Mutating a minibinder against an HPt domain-containing protein

The surface covered by the binder was a mostly helical face of an HPt domain-containing protein from Arenivirga flava, with hydrophobic side chains set among charged and polar ones. Every structure here was computed, and every verdict on binding came from a predicted score for the interface, with nothing measured.

Target sequence: MIAYLPMGTDGLVDTAVLDKLSREIDVSGAQTARFVQRFISLWPTRRDAIRSTVEVRDRQRAIEAALSLKTTAEMLGAMPLYELSQSIEQSVRAGDWDGALRRLGDVEELGPRTNAVLADWAGGRL

Starting binder, 66 residues: MKEEEIKKFIKEAENSREKRLFEKLLEYEQKGSTDPSLEEFLKAAEKLSKKQQRKVLLAYHFIYFD

Computed backbone of the complex, before any changes:
């Protein structure tokens, strides 16, 4: 069980990770900011995909949905969201559907808070 | 993701394994393919460096969730 503590906006996104991503692939930071905006716009799709696949216990598709959120959250430095997504992935792989369902509420609550921080970061860089 | 950005990554690839993955992504973008799964893609990328993995994964997500 991953320990998760609700926090304000502190710690939701490690912006040093965003800066590192920009340096590695995108000199101006514009590509990273565009990726952030797409992450934000895709949130309802990812949220719904995780919930629907977990609710019907579709293991393969639930793993794919959790991986999609986990890998993008990690790339953007959204570490609490990454940890929750990883916990869902682990629960699904273990066949612990009740554990996955319990964490879905936390993911759905944390996503919009994480998006708000990401949107603020991106706002001056597009 | 723009095809031109994928082509740039092909030119800048540090080794043949990275180049092959970007070439597959370009092929999928041009043909409109929905394969491979993310899990399969991650396994194919696992021997790359972390920096290489971030680049190919960024391209993957631009293609399949655009």

The binder's third helix lay against target Glu64 and Leu67, while its fourth ran past target Glu24, Ile25, Phe35 and Arg38. Each trial mutated the best binder so far, called the reference, and was compared with it.

The first trial, Leu58Thr, was predicted to be tolerated, and the reference stood. From the fourth helix, leucine had touched target Ile25, Phe35 and Met75. The smaller threonine lost Met75, but new contacts between the first helix and target Val27 and Ser28 may have compensated.

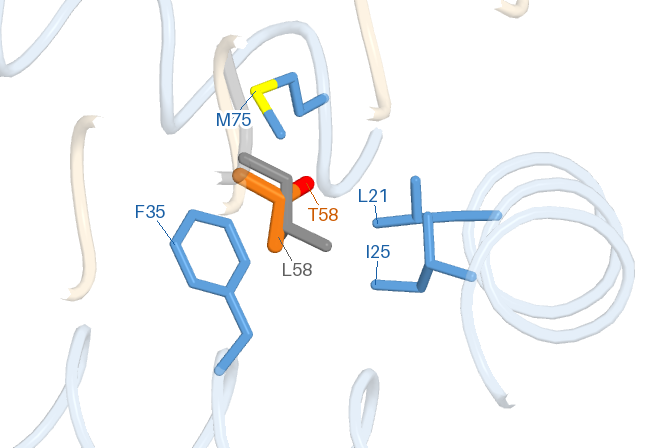
Leu58Thr near target Ile25, Phe35 and Met75, with the old side chain gray, the new one orange and target residues blue. Only one of the repeated predictions is pictured each time, with dashes for its possible hydrogen bonds; the text counts only contacts that most of the models share.

With Ser37His + Glu39Trp, the modelled interface deteriorated sharply. Ser37, in a loop, had hydrogen-bonded to target Glu64, and Glu39, in the third helix, had formed a salt bridge with target Arg93. The variant could not be placed reliably. Both replacements added bulk, but their effects could not be separated.

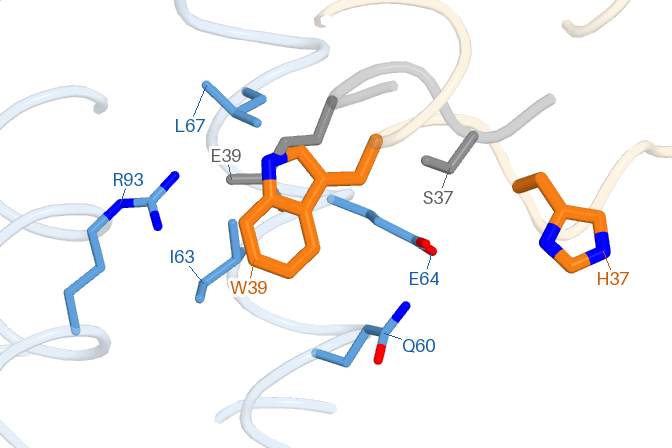
Ser37His + Glu39Trp near target Glu64, Leu67 and Arg93.

Ser37Glu on its own was predicted to be highly damaging, again leaving no trustworthy binding arrangement. It replaced the hydroxyl bonded to target Glu64 with a longer, negative side chain, so repulsion was a plausible contributor.

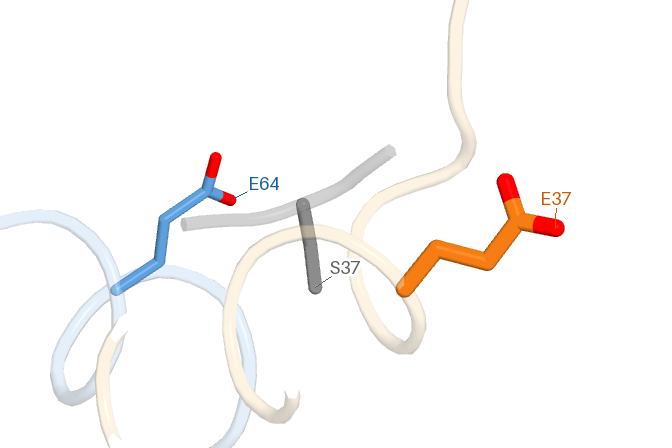
Ser37Glu beside target Glu64.

Ser37Asp + His61Leu was far inferior by the score. The binder shifted, and Asp37 paired with target Arg34 as the third helix lost its backbone bonds to target Glu64. His61, in the fourth helix, had rested against target Phe35, Ser68 and Thr72 and hydrogen-bonded to Thr71, whereas leucine found no lasting contact. Either mutation could have caused the shift.

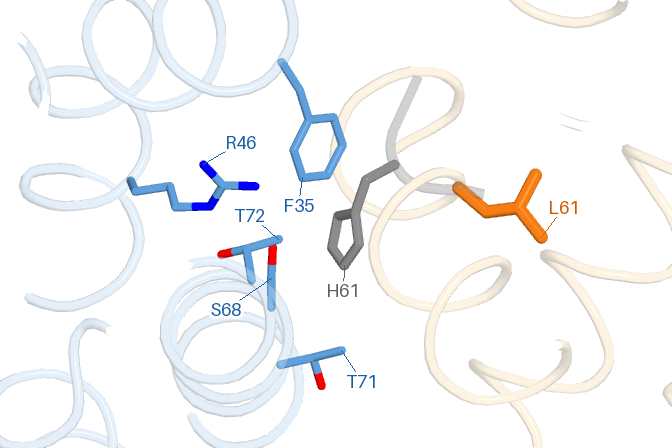
His61Leu, from the pair with Ser37Asp, near target Phe35, Ser68, Thr71 and Thr72.

The Phe62Ile variant was predicted to bind more weakly. The ring, on the fourth helix, had lain against target Phe35 and Arg38, while isoleucine only grazed target Gln31. Its shorter, branched shape probably lacked the necessary reach.

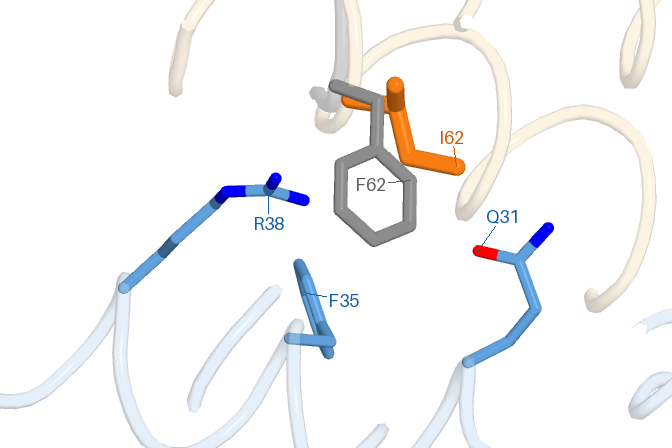
Phe62Ile near target Gln31, Phe35 and Arg38.

Tried alone, His61Leu was predicted to destabilize the complex severely, and no dependable placement emerged. Leucine offered hydrophobic bulk but could not reproduce the side-chain hydrogen bond to target Thr71, which suggested that this site needed polarity too.

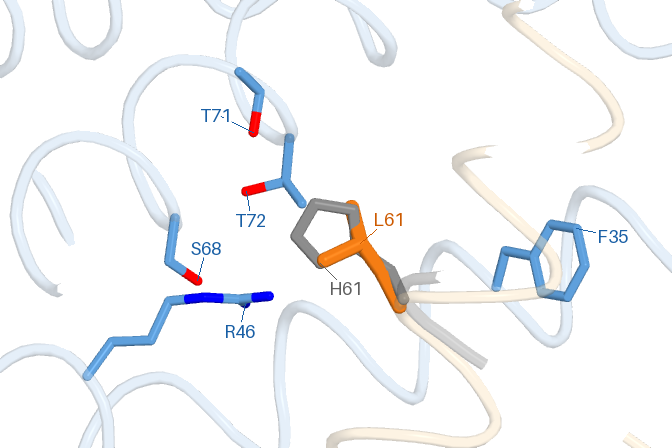
His61Leu near target Phe35, Ser68, Thr71 and Thr72.

Leu42Lys + Arg54Ile made the modelled interface deteriorate greatly, leaving the binder's position uncertain. One mutation put a charge where leucine, in the third helix, had nestled against target Leu67 and Thr71. The other removed the fourth helix's salt bridge to target Glu24. Either could have been costly.

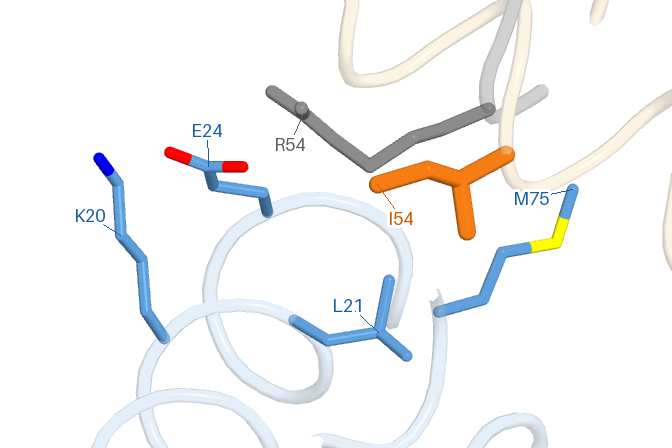
Arg54Ile, from the pair with Leu42Lys, near target Lys20, Leu21, Glu24 and Met75.

Lys51Arg left the score essentially unchanged and was not adopted. Arginine leaned on target Glu24 from the fourth helix as lysine had, preserving both the contact and the positive charge.

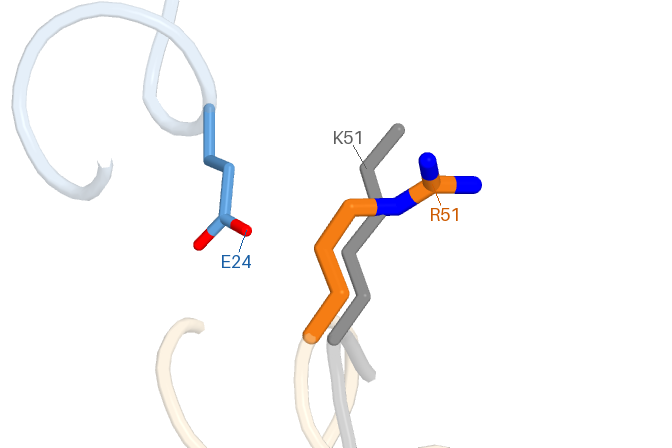
Lys51Arg beside target Glu24.

For His61Ser, the prediction was much weaker binding, with no reliable placement. Serine was polar but probably too short to span target Phe35, Ser68, Thr71 and Thr72. Taken with the leucine result, this implied that histidine's size and hydrogen bonding mattered together.

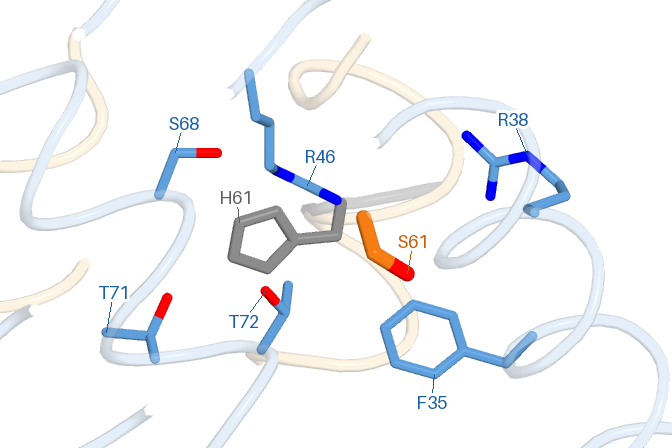
His61Ser laid onto the earlier design's pose, near target Phe35, Ser68, Thr71 and Thr72.

Lys55Arg + Phe62Met was predicted to be advantageous and became the reference. Arg55, in the fourth helix, touched target Ile25 as lysine had. Met62 retained target Phe35 and Arg38, perhaps because it was longer and more flexible than isoleucine. Elsewhere, binder Leu58 lost target Met75, and binder Asp66 stopped packing against target Arg38. These contacts did not explain the gain, and neither mutation could be credited alone.

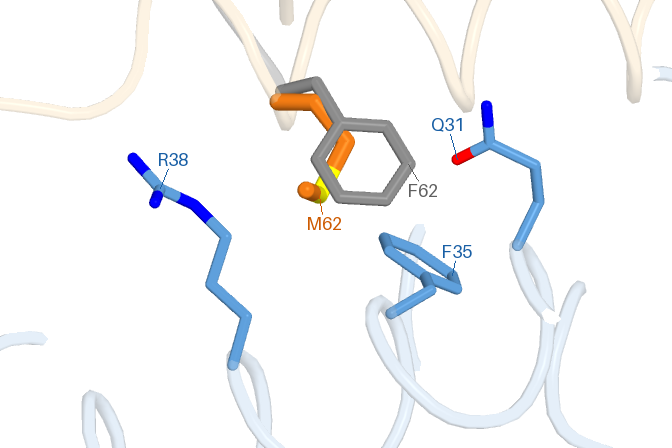
Phe62Met, from the pair with Lys55Arg, near target Gln31, Phe35 and Arg38.

Ser37Thr + Phe41Met proved inferior to this new reference by the score. Threonine touched target Glu64 without serine's hydrogen bond, and position 41, in the third helix, had no regular target contact before or after. Binder Leu42 also lost target Thr71, although binder His61 gained a bond to target Arg46. The lost serine bond may have mattered, but so might altered packing within the binder.

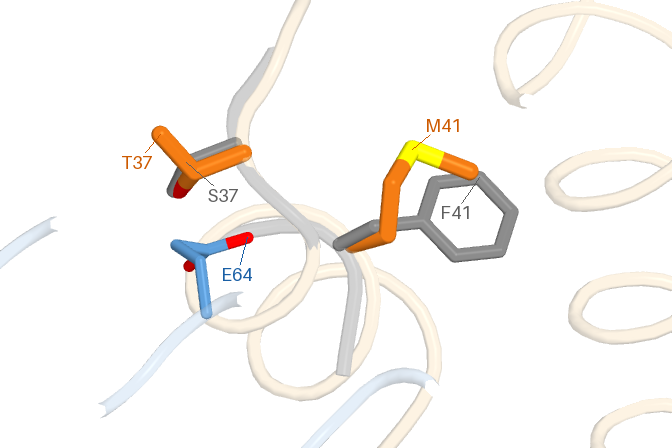
Ser37Thr + Phe41Met, with target Glu64.

Glu39Gln was predicted to be tolerated, with no gain to carry forward. Glutamine gave up the salt bridge to target Arg93, but it removed a like charge beside target Glu64 and hydrogen-bonded to both Gln60 and Glu64. These effects may have roughly cancelled.

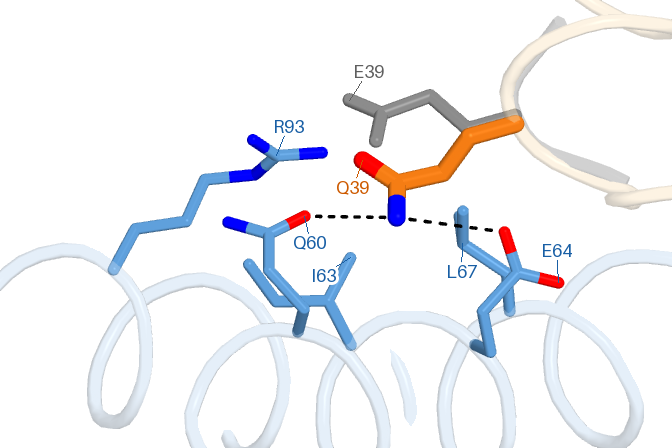
Glu39Gln among target Gln60, Ile63, Glu64, Leu67 and Arg93.

With Leu58Phe, the modelled interface improved, and this variant took over as the reference. Leucine had been touching only target Ile25 and Phe35, and the ring added Val27, Gln31, Thr32 and Met75. Nearby, binder Lys51 gained a salt bridge to target Asp26, and binder Arg55 bonded to the backbone of target Ile25. Since threonine had been tolerated here, leucine had probably contributed little in a space that phenylalanine filled more fully.

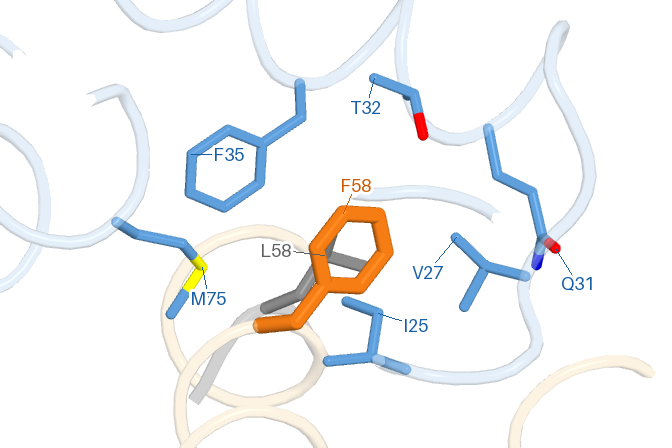
Leu58Phe among target Ile25, Val27, Gln31, Thr32, Phe35 and Met75.

Glu5Lys + Arg55Leu was predicted to destabilize the complex markedly. Glu5, in the first helix, had bonded to target Gln31 and paired with Arg34, while lysine held neither. Leu55 still touched target Ile25 but lost arginine's bond to its backbone and the salt bridge to target Asp26. Charge pairing suffered at both sites, so the blame could not be assigned.

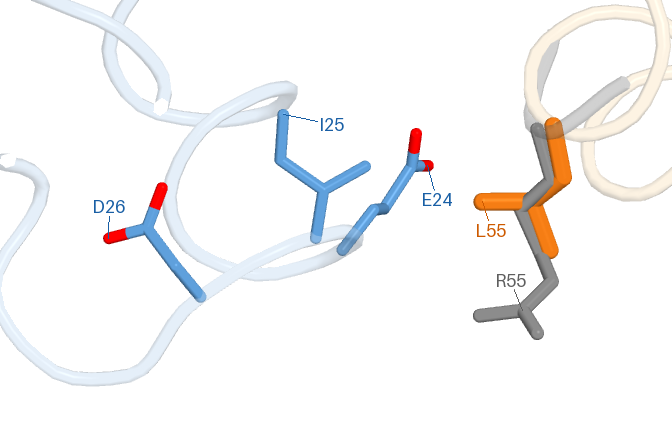
Arg55Leu, from the pair with Glu5Lys, near target Glu24, Ile25 and Asp26.

Leu38Arg came out far inferior by the score. On the third helix, leucine had fitted against target Leu67 and Ser68, with its backbone bonded to Glu64. Arginine merely touched Glu64, and binder Glu39 and Leu42 lost packing too. The long, charged side chain seemed to have unseated this helix.

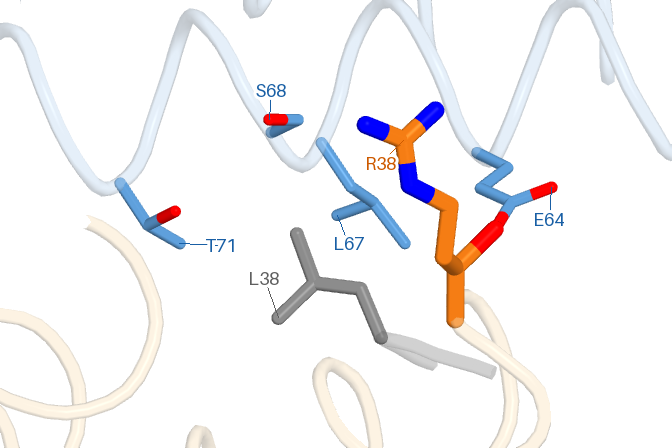
Leu38Arg near target Glu64, Leu67, Ser68 and Thr71.

The Lys47Gly + His61Leu variant was predicted to bind much more weakly. Position 47, in a loop, had no sustained target contact in either form. Leu61 retained target Phe35 and Thr72 but lost Ser68 and the bonds to Thr71 and Arg38. Its earlier solo result made His61Leu the likelier cause, though glycine might also have loosened the loop.

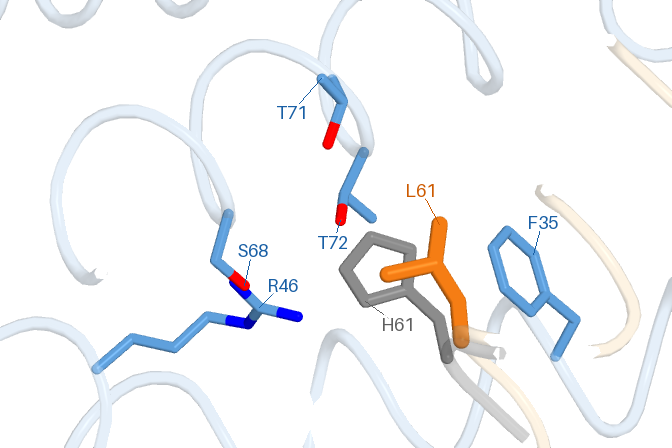
His61Leu, from the pair with Lys47Gly, near target Phe35, Ser68, Thr71 and Thr72.

Lys51Asp was predicted to be damaging. Aspartate traded the salt bridge to target Asp26 for one to target Lys20, but sat close to the like-charged target Glu24. Binder Arg55 also lost its hold on target Ile25. Given that arginine had been tolerated, this acidic patch appeared to prefer a positive partner.

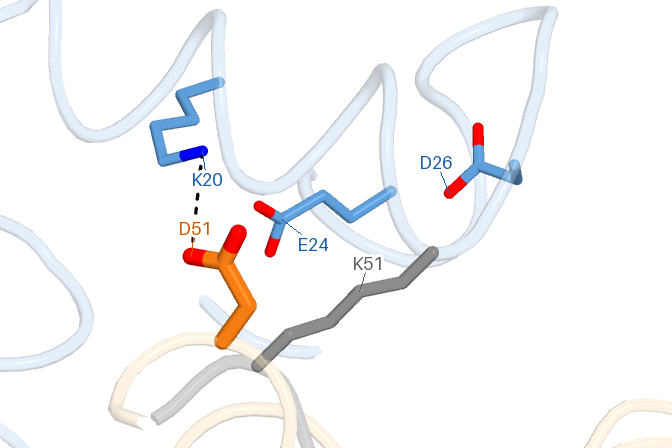
Lys51Asp near target Lys20, Glu24 and Asp26.

The best design overall therefore carried Lys55Arg + Leu58Phe + Phe62Met. It was superior to the start by the score, and its interface was predicted with confidence.

Final binder: MKEEEIKKFIKEAENSREKRLFEKLLEYEQKGSTDPSLEEFLKAAEKLSKKQQRRVLFAYHMIYFD

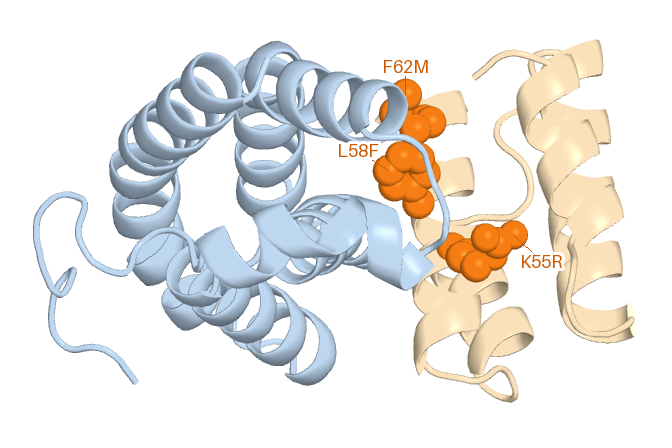
The final complex, with the target pale blue, the binder pale orange and the side chains that differ from the start as orange spheres.

For this target, the predictions favored a fourth helix that covered target Phe35 and its neighbors. That meant an aromatic ring at binder position 58, histidine at 61 to pack and bond to target Thr71, and a far-reaching hydrophobic side chain at 62, such as methionine or phenylalanine. They also favored positive residues at binder positions 51, 54 and 55, facing target Glu24 and Asp26, and glutamate at 5, facing target Gln31 and Arg34, though the evidence for 5, 54 and 55 came from paired mutations.

Around target Glu64 and Leu67, the predictions favored leucine at binder position 38 and, less certainly, at 42, with glutamate or glutamine at 39. No variant replacing binder Ser37 matched its reference, although that serine made no steady contact in the final model. The clearest things to avoid were glutamate at 37, arginine at 38, aspartate at 51, leucine or serine at 61, and isoleucine at 62.